Researcher: The target is a DUF1330 domain-containing protein from Pseudomonadota: MADLPNTNNEEIEKFKIIAQSDNDRPVLMLNLNRYRPEAEYPKGKLYKEYMTVLDQLLSEVGGEIKWRTKVHGTLVGSQNIHEAIGIWYPSHRAFLNLMSAPSSERNMLLRKEAVAHADLHRCEAD

The starting binder is a nanobody: EVQLVESGGGLVQAGGSLRLSCVASGITLSGRQMAWYRQPPGNERDWVATILGGHTNYADSVKGRFTVSRDNAKNTLYLQMNSLEPEDTATYYCWDFESKIWGQGTLVTVSS

A model of the two together, with the target as the first chain:
């Protein structure tokens, strides 16, 4: 988490407080991704390898991709996003444990190679 | 100093059962996310099961056969393994996500 670009420290601290609380409820993390050409989204080998390792990493912490969708265009706004992914976690602590899971290092390497831009938003679990 | 010590491995016939234990010291297991991994001979470690609070998750290859649980009073994590198959042969490790510590492992050999 701390090694990701464009982090919002205030939001990260809020997340950690929730993760340490007695009321750490499920959370949906909205991922808005633009992929590098080398990933050849959506059918390229690099993109598929990244998703495979991400799926493994999510399983290790109890997370789950609830939905994912190709972004065909932006009607309002200026972001160039290829894919939106809703990832559910059973708790905020489970999300934070992504950074310490054994598959984390491999996933981060693949992410750096495959993803050109990402936004990550904390959302209601439902 | 944090230590995790696995035990309960051994030789078992296919279809048999074993219960693995992971005793923790230097940390309190209650409330922590813990997992079991296994390393088949000549292969990389594979994820087996995770527990956080009352939430558990399992690799597809072990679902319905393996159960992870913990006993907070004994500071011990368990893996109940039923209907064992030769493909389950591996060294089994427990893992603590917060401290990033592995145990020494316990060997399970499942014979045909």
């Amino acid at each position: 988490m701390a090694d990701l670009p464009n982090t919002n420290n205030e939001e990260i601290e809020k997340f950690k407080i929730i993760a340490q609380s007695d009321n750490d409820r499920p959370v949906l993390m909205l991922n808005l991704n633009r992929y590098r050409p080398e990933a050849e989204y959506p059918k390229g080998k690099l993109y598929k390898e990244y998703m495979t390792v991400l799926d493994q990493l999510l399983s290790e912490v109890g997370g789950e991709i609830k939905w994912r969708t190709k972004v065909h265009g932006t009607l309002v706004g200026s972001q160039n996003i290829h894919e939106a992914i809703g990832i559910w976690y059973p708790s905020h602590r489970a999300f934070l444990n992504l950074m310490s899971a054994p598959s984390s290092e491999r996933n981060m390497l693949l992410r750096k190679e495959a993803v050109a831009h990402a936004d990550l938003h904390r959302c209601e679990a439902d | 100093e944090v230590q995790l010590v696995e035990s309960g491995g051994g030789l078992v016939q296919a279809g048999g059962s074993l219960r693995l234990s992971c005793v923790a010291s230097g940390i309190t297991l209650s409330g922590r996310q813990m997992a079991w991994y296994r390393q088949p001979p000549g292969n990389e470690r594979d994820w087996v099961a995770t527990i956080l609070g009352g939430h558990t998750n399992y690799a597809d290859s072990v679902k319905g056969r393996f159960t992870v649980s913990r006993d907070n009073a004994k500071n011990t994590l368990y893996l109940q393994m039923n209907s064992l198959e030769p493909e389950d042969t591996a060294t089994y490790y427990c893992w603590d996500f917060e401290s990033k510590i592995w145990g020494q492992g316990t060997l399970v050999t499942v014979s045909s």

Where do they meet?

Modeller: The structures and binding effects described here are all computed, and however plausible, none is measured. Numbering runs sequentially along each chain, without an antibody scheme. The target offers Ser59 to Glu64, where a helix runs into a loop and strand, and a second stretch between Trp88 and Pro102.

The binder's Phe97, in CDR3, lies against target Val61, Asn97 and Ala101, while its backbone hydrogen-bonds to target Ser100. Binder Glu98 forms a salt bridge with target Arg93, and binder Tyr37, Trp47 and Thr50 gather around target Glu60.

Researcher: Is binding diminished when the binder carries Arg32 to Lys, Phe97 to Leu and Glu98 to Tyr?

Modeller: Yes, predicted binding is greatly diminished, so the starting design remains the reference. The mutant has no reliable placement on the target. Arg32 only grazes target Arg93, so losing the Phe97 ring or Glu98 charge seems a likelier cause, though the mutations cannot be separated.

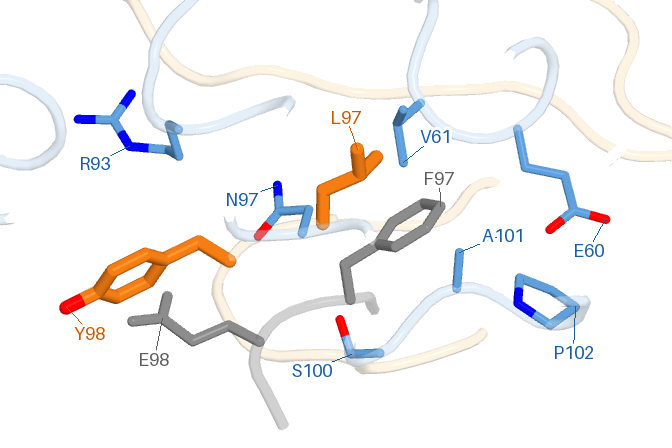
Phe97 to Leu and Glu98 to Tyr near target Val61, Arg93 and Asn97, with old side chains gray, new ones orange and target residues blue. The close-ups each come from a single predicted structure, whose polar contacts are dashed; a bond that most other predictions lack is treated as absent in the text.

Researcher: Which direction does affinity move with Gln33 to Tyr and Thr50 to Asp?

Modeller: Sharply downward, in the prediction. In the reference, Gln33 hydrogen-bonds to target Asn97 and the Val61 backbone, and Thr50 to the target's Glu60 backbone. The mutant's pose is uncertain. Tyrosine may crowd the site, or aspartate may repel Glu60.

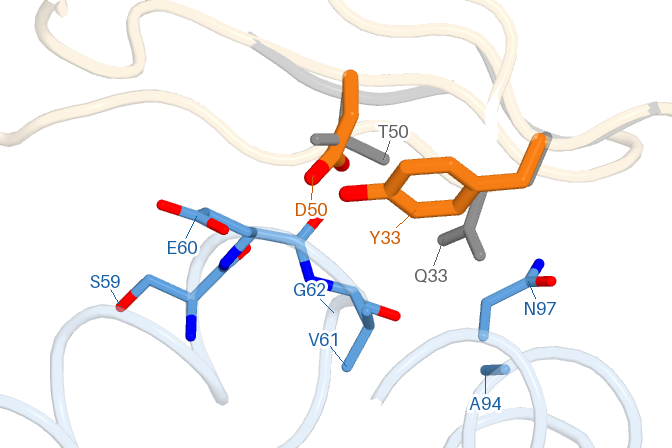
Gln33 to Tyr and Thr50 to Asp, laid onto the reference pose near target Glu60, Val61 and Asn97.

Researcher: Do Thr50 to Arg and Lys100 to Tyr make the binder stickier?

Modeller: No, it is predicted to be far less sticky, with no dependable pose. Arginine may not fit where threonine meets target Glu60, but tyrosine could also disturb the contact between binder Lys100 and target Ser100.

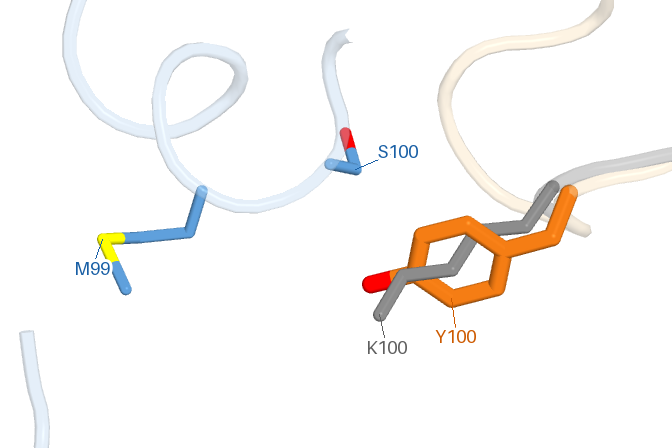
Lys100 to Tyr, laid onto the reference pose beside target Met99 and Ser100.

Researcher: Do Gly31 to Ser, Phe97 to Trp and Glu98 to Val make it a weaker binder?

Modeller: Yes, much weaker as modelled, and its position is unresolved. Gly31 only brushes target Arg93. Valine cannot keep the salt bridge to that arginine, and tryptophan may be too large for phenylalanine's place, but no single mutation can be blamed.

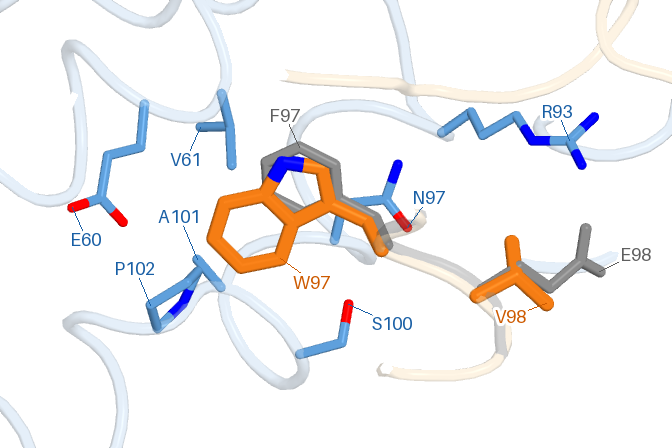
Phe97 to Trp and Glu98 to Val, laid onto the reference pose near target Val61, Arg93 and Asn97.

Researcher: Characterise the binding outcome of Asn57 to Lys.

Modeller: Predicted binding improves, and this mutant becomes the reference. In CDR2, asparagine hydrogen-bonds to the target's Ser59 backbone. Lysine instead lies along target Ser59 and Gly62 and bonds to the Gly63 backbone, so its longer reach probably suits this loop. Binder His55 also gains a hydrogen bond to the target's Gly62 backbone.

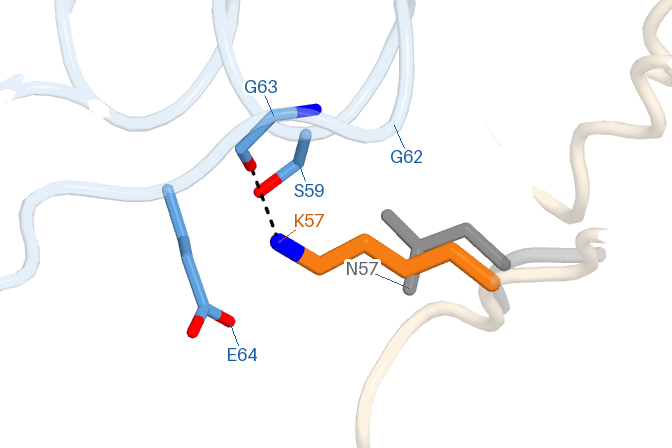
Asn57 to Lys beside target Ser59, Gly62, Gly63 and Glu64.

Researcher: Is binding diminished in the Glu98 to Arg mutant?

Modeller: Yes, heavily, by prediction. Glu98 holds no lasting target contact in this reference, and neither does arginine, so contacts do not explain the loss. Repulsion from target Arg93 is one possibility.

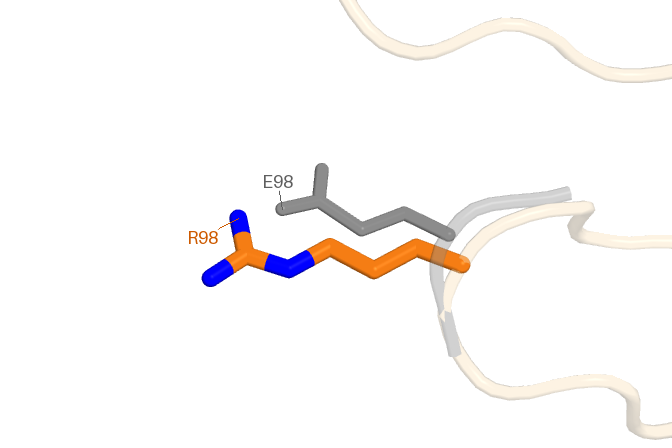
Glu98 to Arg, with no target residue close enough to be drawn.

Researcher: Which way does affinity move with Thr50 to Ser, Leu52 to Phe and Lys100 to Val?

Modeller: Computed affinity moves far downward. Serine keeps the hydrogen bond to the target's Glu60 backbone but loses threonine's packing. Phenylalanine trades leucine's contact with target Ala94 for Val61, Gly62 and Pro90, while valine scarcely reaches target Ser100. Binder Gly31 and His55 lose hydrogen bonds and Gln33 shifts its packing, suggesting a wider disturbance.

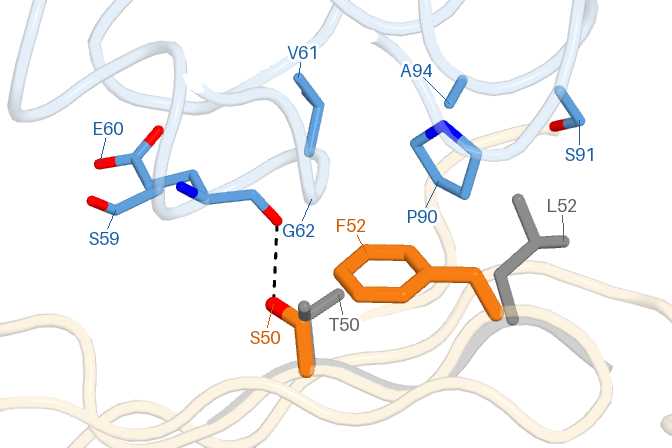
Leu52 to Phe and Thr50 to Ser near target Glu60, Val61, Pro90 and Ala94.

Researcher: Does Phe97 to Ile make the binder stickier?

Modeller: No, far less sticky in the prediction. The reference phenylalanine touches target Glu60, Val61, Asn97 and Ala101, whereas the mutant cannot be placed with confidence. Hydrophobicity alone seems insufficient to bridge the two stretches of the site.

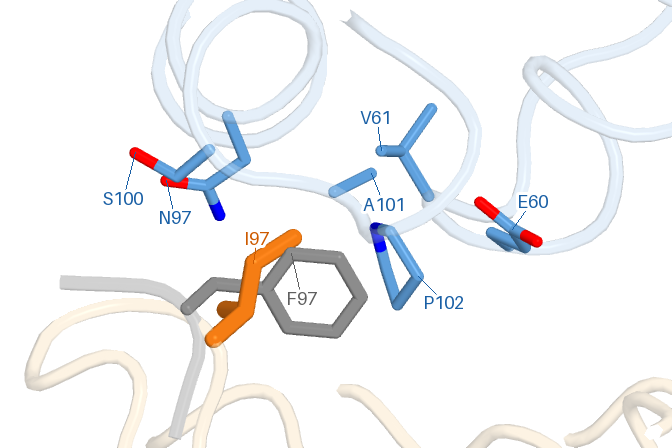
Phe97 to Ile among target Glu60, Val61, Asn97 and Ala101.

Researcher: Do Ser30 to Gly and Gly54 to Asp make it a weaker binder?

Modeller: No, a stronger one as modelled, and both enter the reference. Neither position steadily touches the target before or after, so the effect may be indirect, through loop shape. Binder Trp95 gains a hydrogen bond to the target's Ser100 backbone, Phe97 settles against that serine, and Glu98 regains its salt bridge with target Arg93. Binder Gly31 loses its backbone bond to that arginine.

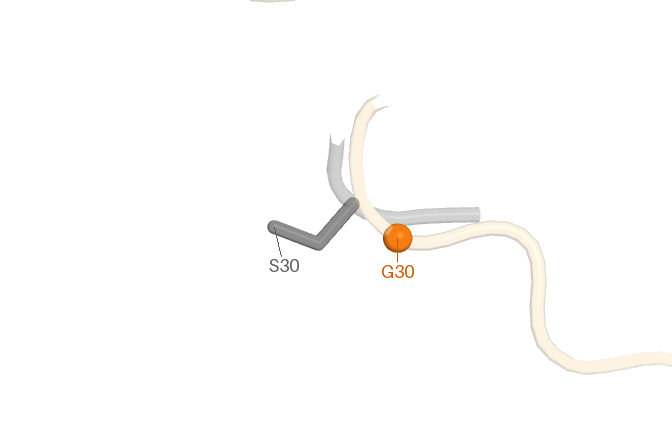
Ser30 to Gly, with no target residue near enough to be drawn.

Researcher: Characterise the outcome of changing Lys57 to Asn.

Modeller: Predicted binding is severely impaired. Lysine's contacts with target Ser59, Gly62 and Gly63, plus a salt bridge to Glu64 in this reference, give way to the old Ser59 backbone bond. Binder His55 and Trp95 lose their hydrogen bonds too, and Phe97 its packing against target Ser100. Lysine may therefore help seat the whole interface.

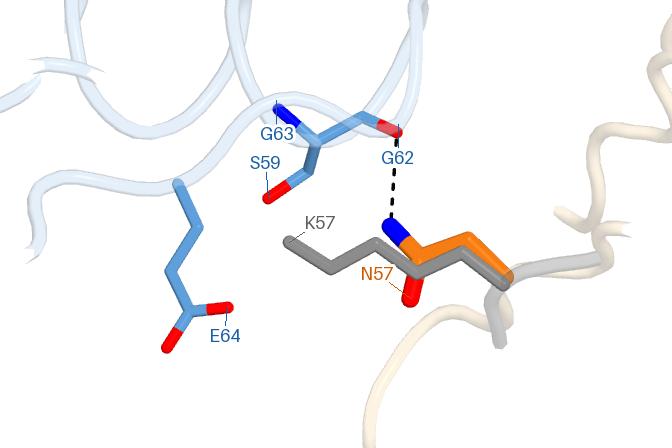
Lys57 to Asn beside target Ser59, Gly62, Gly63 and Glu64.

Researcher: Is binding diminished with Leu29 to Ile, Arg32 to Leu and His55 to Phe?

Modeller: No, it is predicted to be enhanced, and all three join the reference. Positions 29 and 32 make no stable target contact either way. Phenylalanine gives up histidine's bond to the target's Gly62 backbone but rests against that glycine, as well as Trp88 and Pro90, while binder Lys57 leaves target Ser59. A nonpolar ring plausibly suits this patch, although its contribution is not isolated.

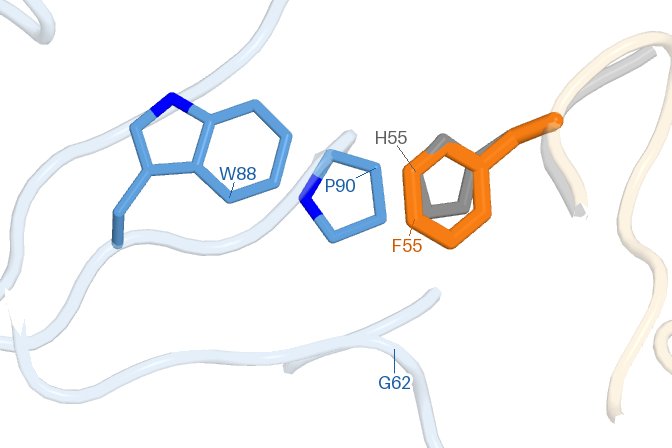
His55 to Phe beside target Gly62, Trp88 and Pro90.

Researcher: Where does affinity go with Leu52 to Val, Phe97 to Tyr and Glu98 to Asp?

Modeller: Steeply downward, as computed. Valine loses target Ala94 and only skims nearby residues, and the shorter aspartate loses the salt bridge to target Arg93. Tyrosine hydrogen-bonds to the target's Glu60 backbone but no longer nestles against Glu60 and Val61. Any of these could contribute.

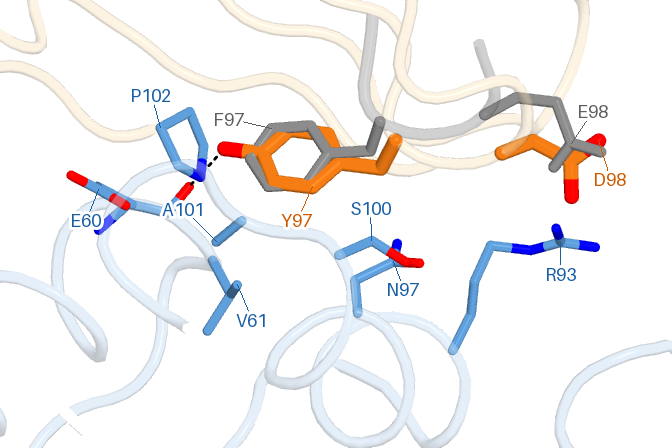
Phe97 to Tyr and Glu98 to Asp near target Glu60, Val61, Arg93 and Ser100.

Researcher: Does Phe97 to Asn make the binder stickier?

Modeller: No, it is expected to be much less sticky. The new side chain hydrogen-bonds to the target's Ser100 and Asn97 backbone, but of the ring's broad packing only the Ser100 contact remains. Binder Gln33 and Trp95 lose bonds to the target backbone, and Glu98 its salt bridge. Added polar contacts apparently cannot replace the ring.

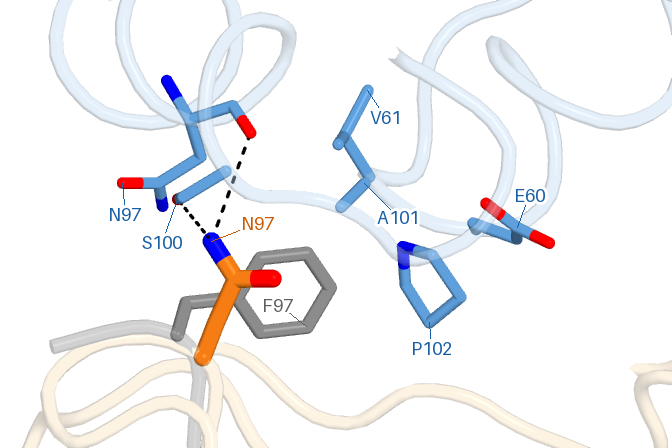
Phe97 to Asn among target Val61, Asn97, Ser100 and Ala101.

Researcher: Does Lys57 to Leu make it a weaker binder?

Modeller: Yes, far weaker by prediction, with no trustworthy pose. Leucine offers hydrocarbon but cannot make lysine's hydrogen bond to the target's Gly63 backbone, which suggests that the reach and charged tip matter.

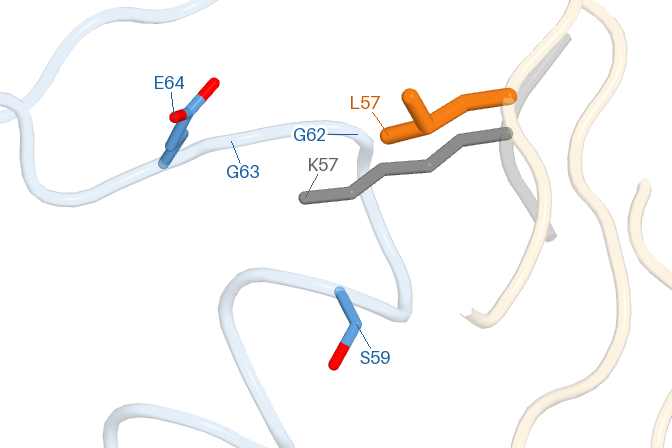
Lys57 to Leu beside target Gly62, Gly63 and Glu64.

Researcher: Characterise the binding outcome of Phe55 to Leu.

Modeller: Modelled binding is strongly impaired. Leucine keeps target Gly62 and Pro90 but loses Trp88, and binder Phe97 loses target Val61. Both histidine and phenylalanine reach Trp88, so an aromatic ring probably matters here.

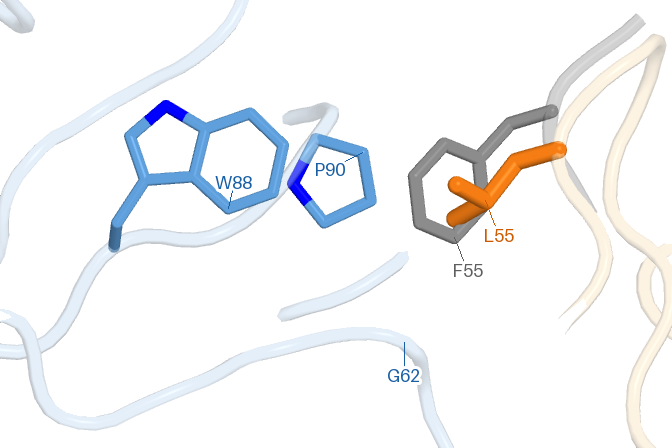
Phe55 to Leu beside target Gly62, Trp88 and Pro90.

Researcher: Is binding diminished in the Leu52 to Pro mutant?

Modeller: Yes, the predicted loss is large. Proline touches target Pro90 instead of Ala94. Binder Gln33 picks up Ala94, Phe55 trades target Gly62 for Pro26, and Trp95 and Phe97 loosen their hold on target Ser100. Proline's constrained backbone may reshape CDR2 and shift the binder.

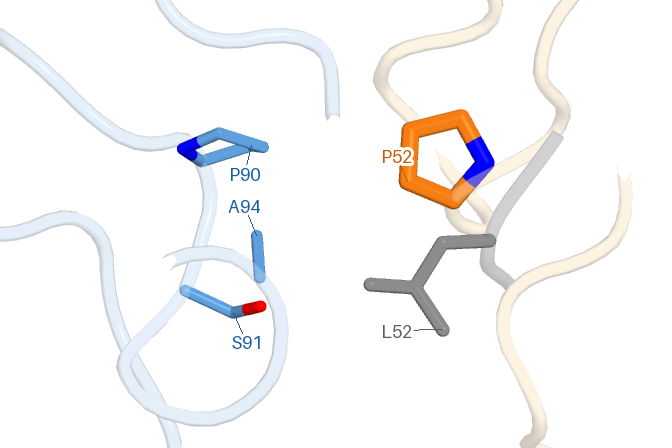
Leu52 to Pro near target Pro90, Ser91 and Ala94.

Researcher: Which design comes out best overall?

Modeller: The one carrying Leu29 to Ile, Ser30 to Gly, Arg32 to Leu, Gly54 to Asp, His55 to Phe and Asn57 to Lys. It is predicted to bind far better than the start, with a confidently modelled interface. Its sequence is: EVQLVESGGGLVQAGGSLRLSCVASGITIGGLQMAWYRQPPGNERDWVATILGDFTKYADSVKGRFTVSRDNAKNTLYLQMNSLEPEDTATYYCWDFESKIWGQGTLVTVSS

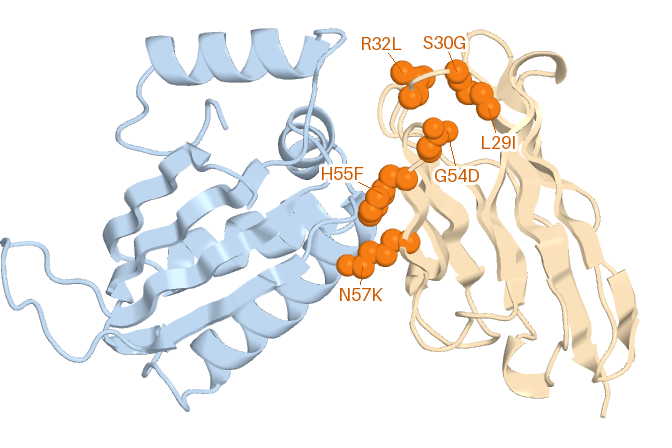
The whole final complex, target pale blue and binder pale orange, with side chains that differ from the start as orange spheres.

Researcher: What does this target want from a binder?

Modeller: The predictions favor phenylalanine at binder position 97, spanning target Val61 and Ala101, a nonpolar aromatic ring at 55 against target Trp88 and Pro90, and lysine at 57 reaching the target's Gly63 backbone. They also favor keeping Leu52 against target Ala94 and Glu98 near target Arg93.

The case for binder Gln33, Thr50 and Lys100, and for the changes at 29, 30, 32 and 54, rests on combined mutations. Binder Tyr37, Trp47, Trp95 and Trp102 supply aromatic contacts around target Glu60 and Pro102, but are never varied.

The predictions argue against replacing Phe97, even with a side chain that adds hydrogen bonds, and against leucine at 55, a shorter neutral residue at 57, proline at 52 or arginine at 98.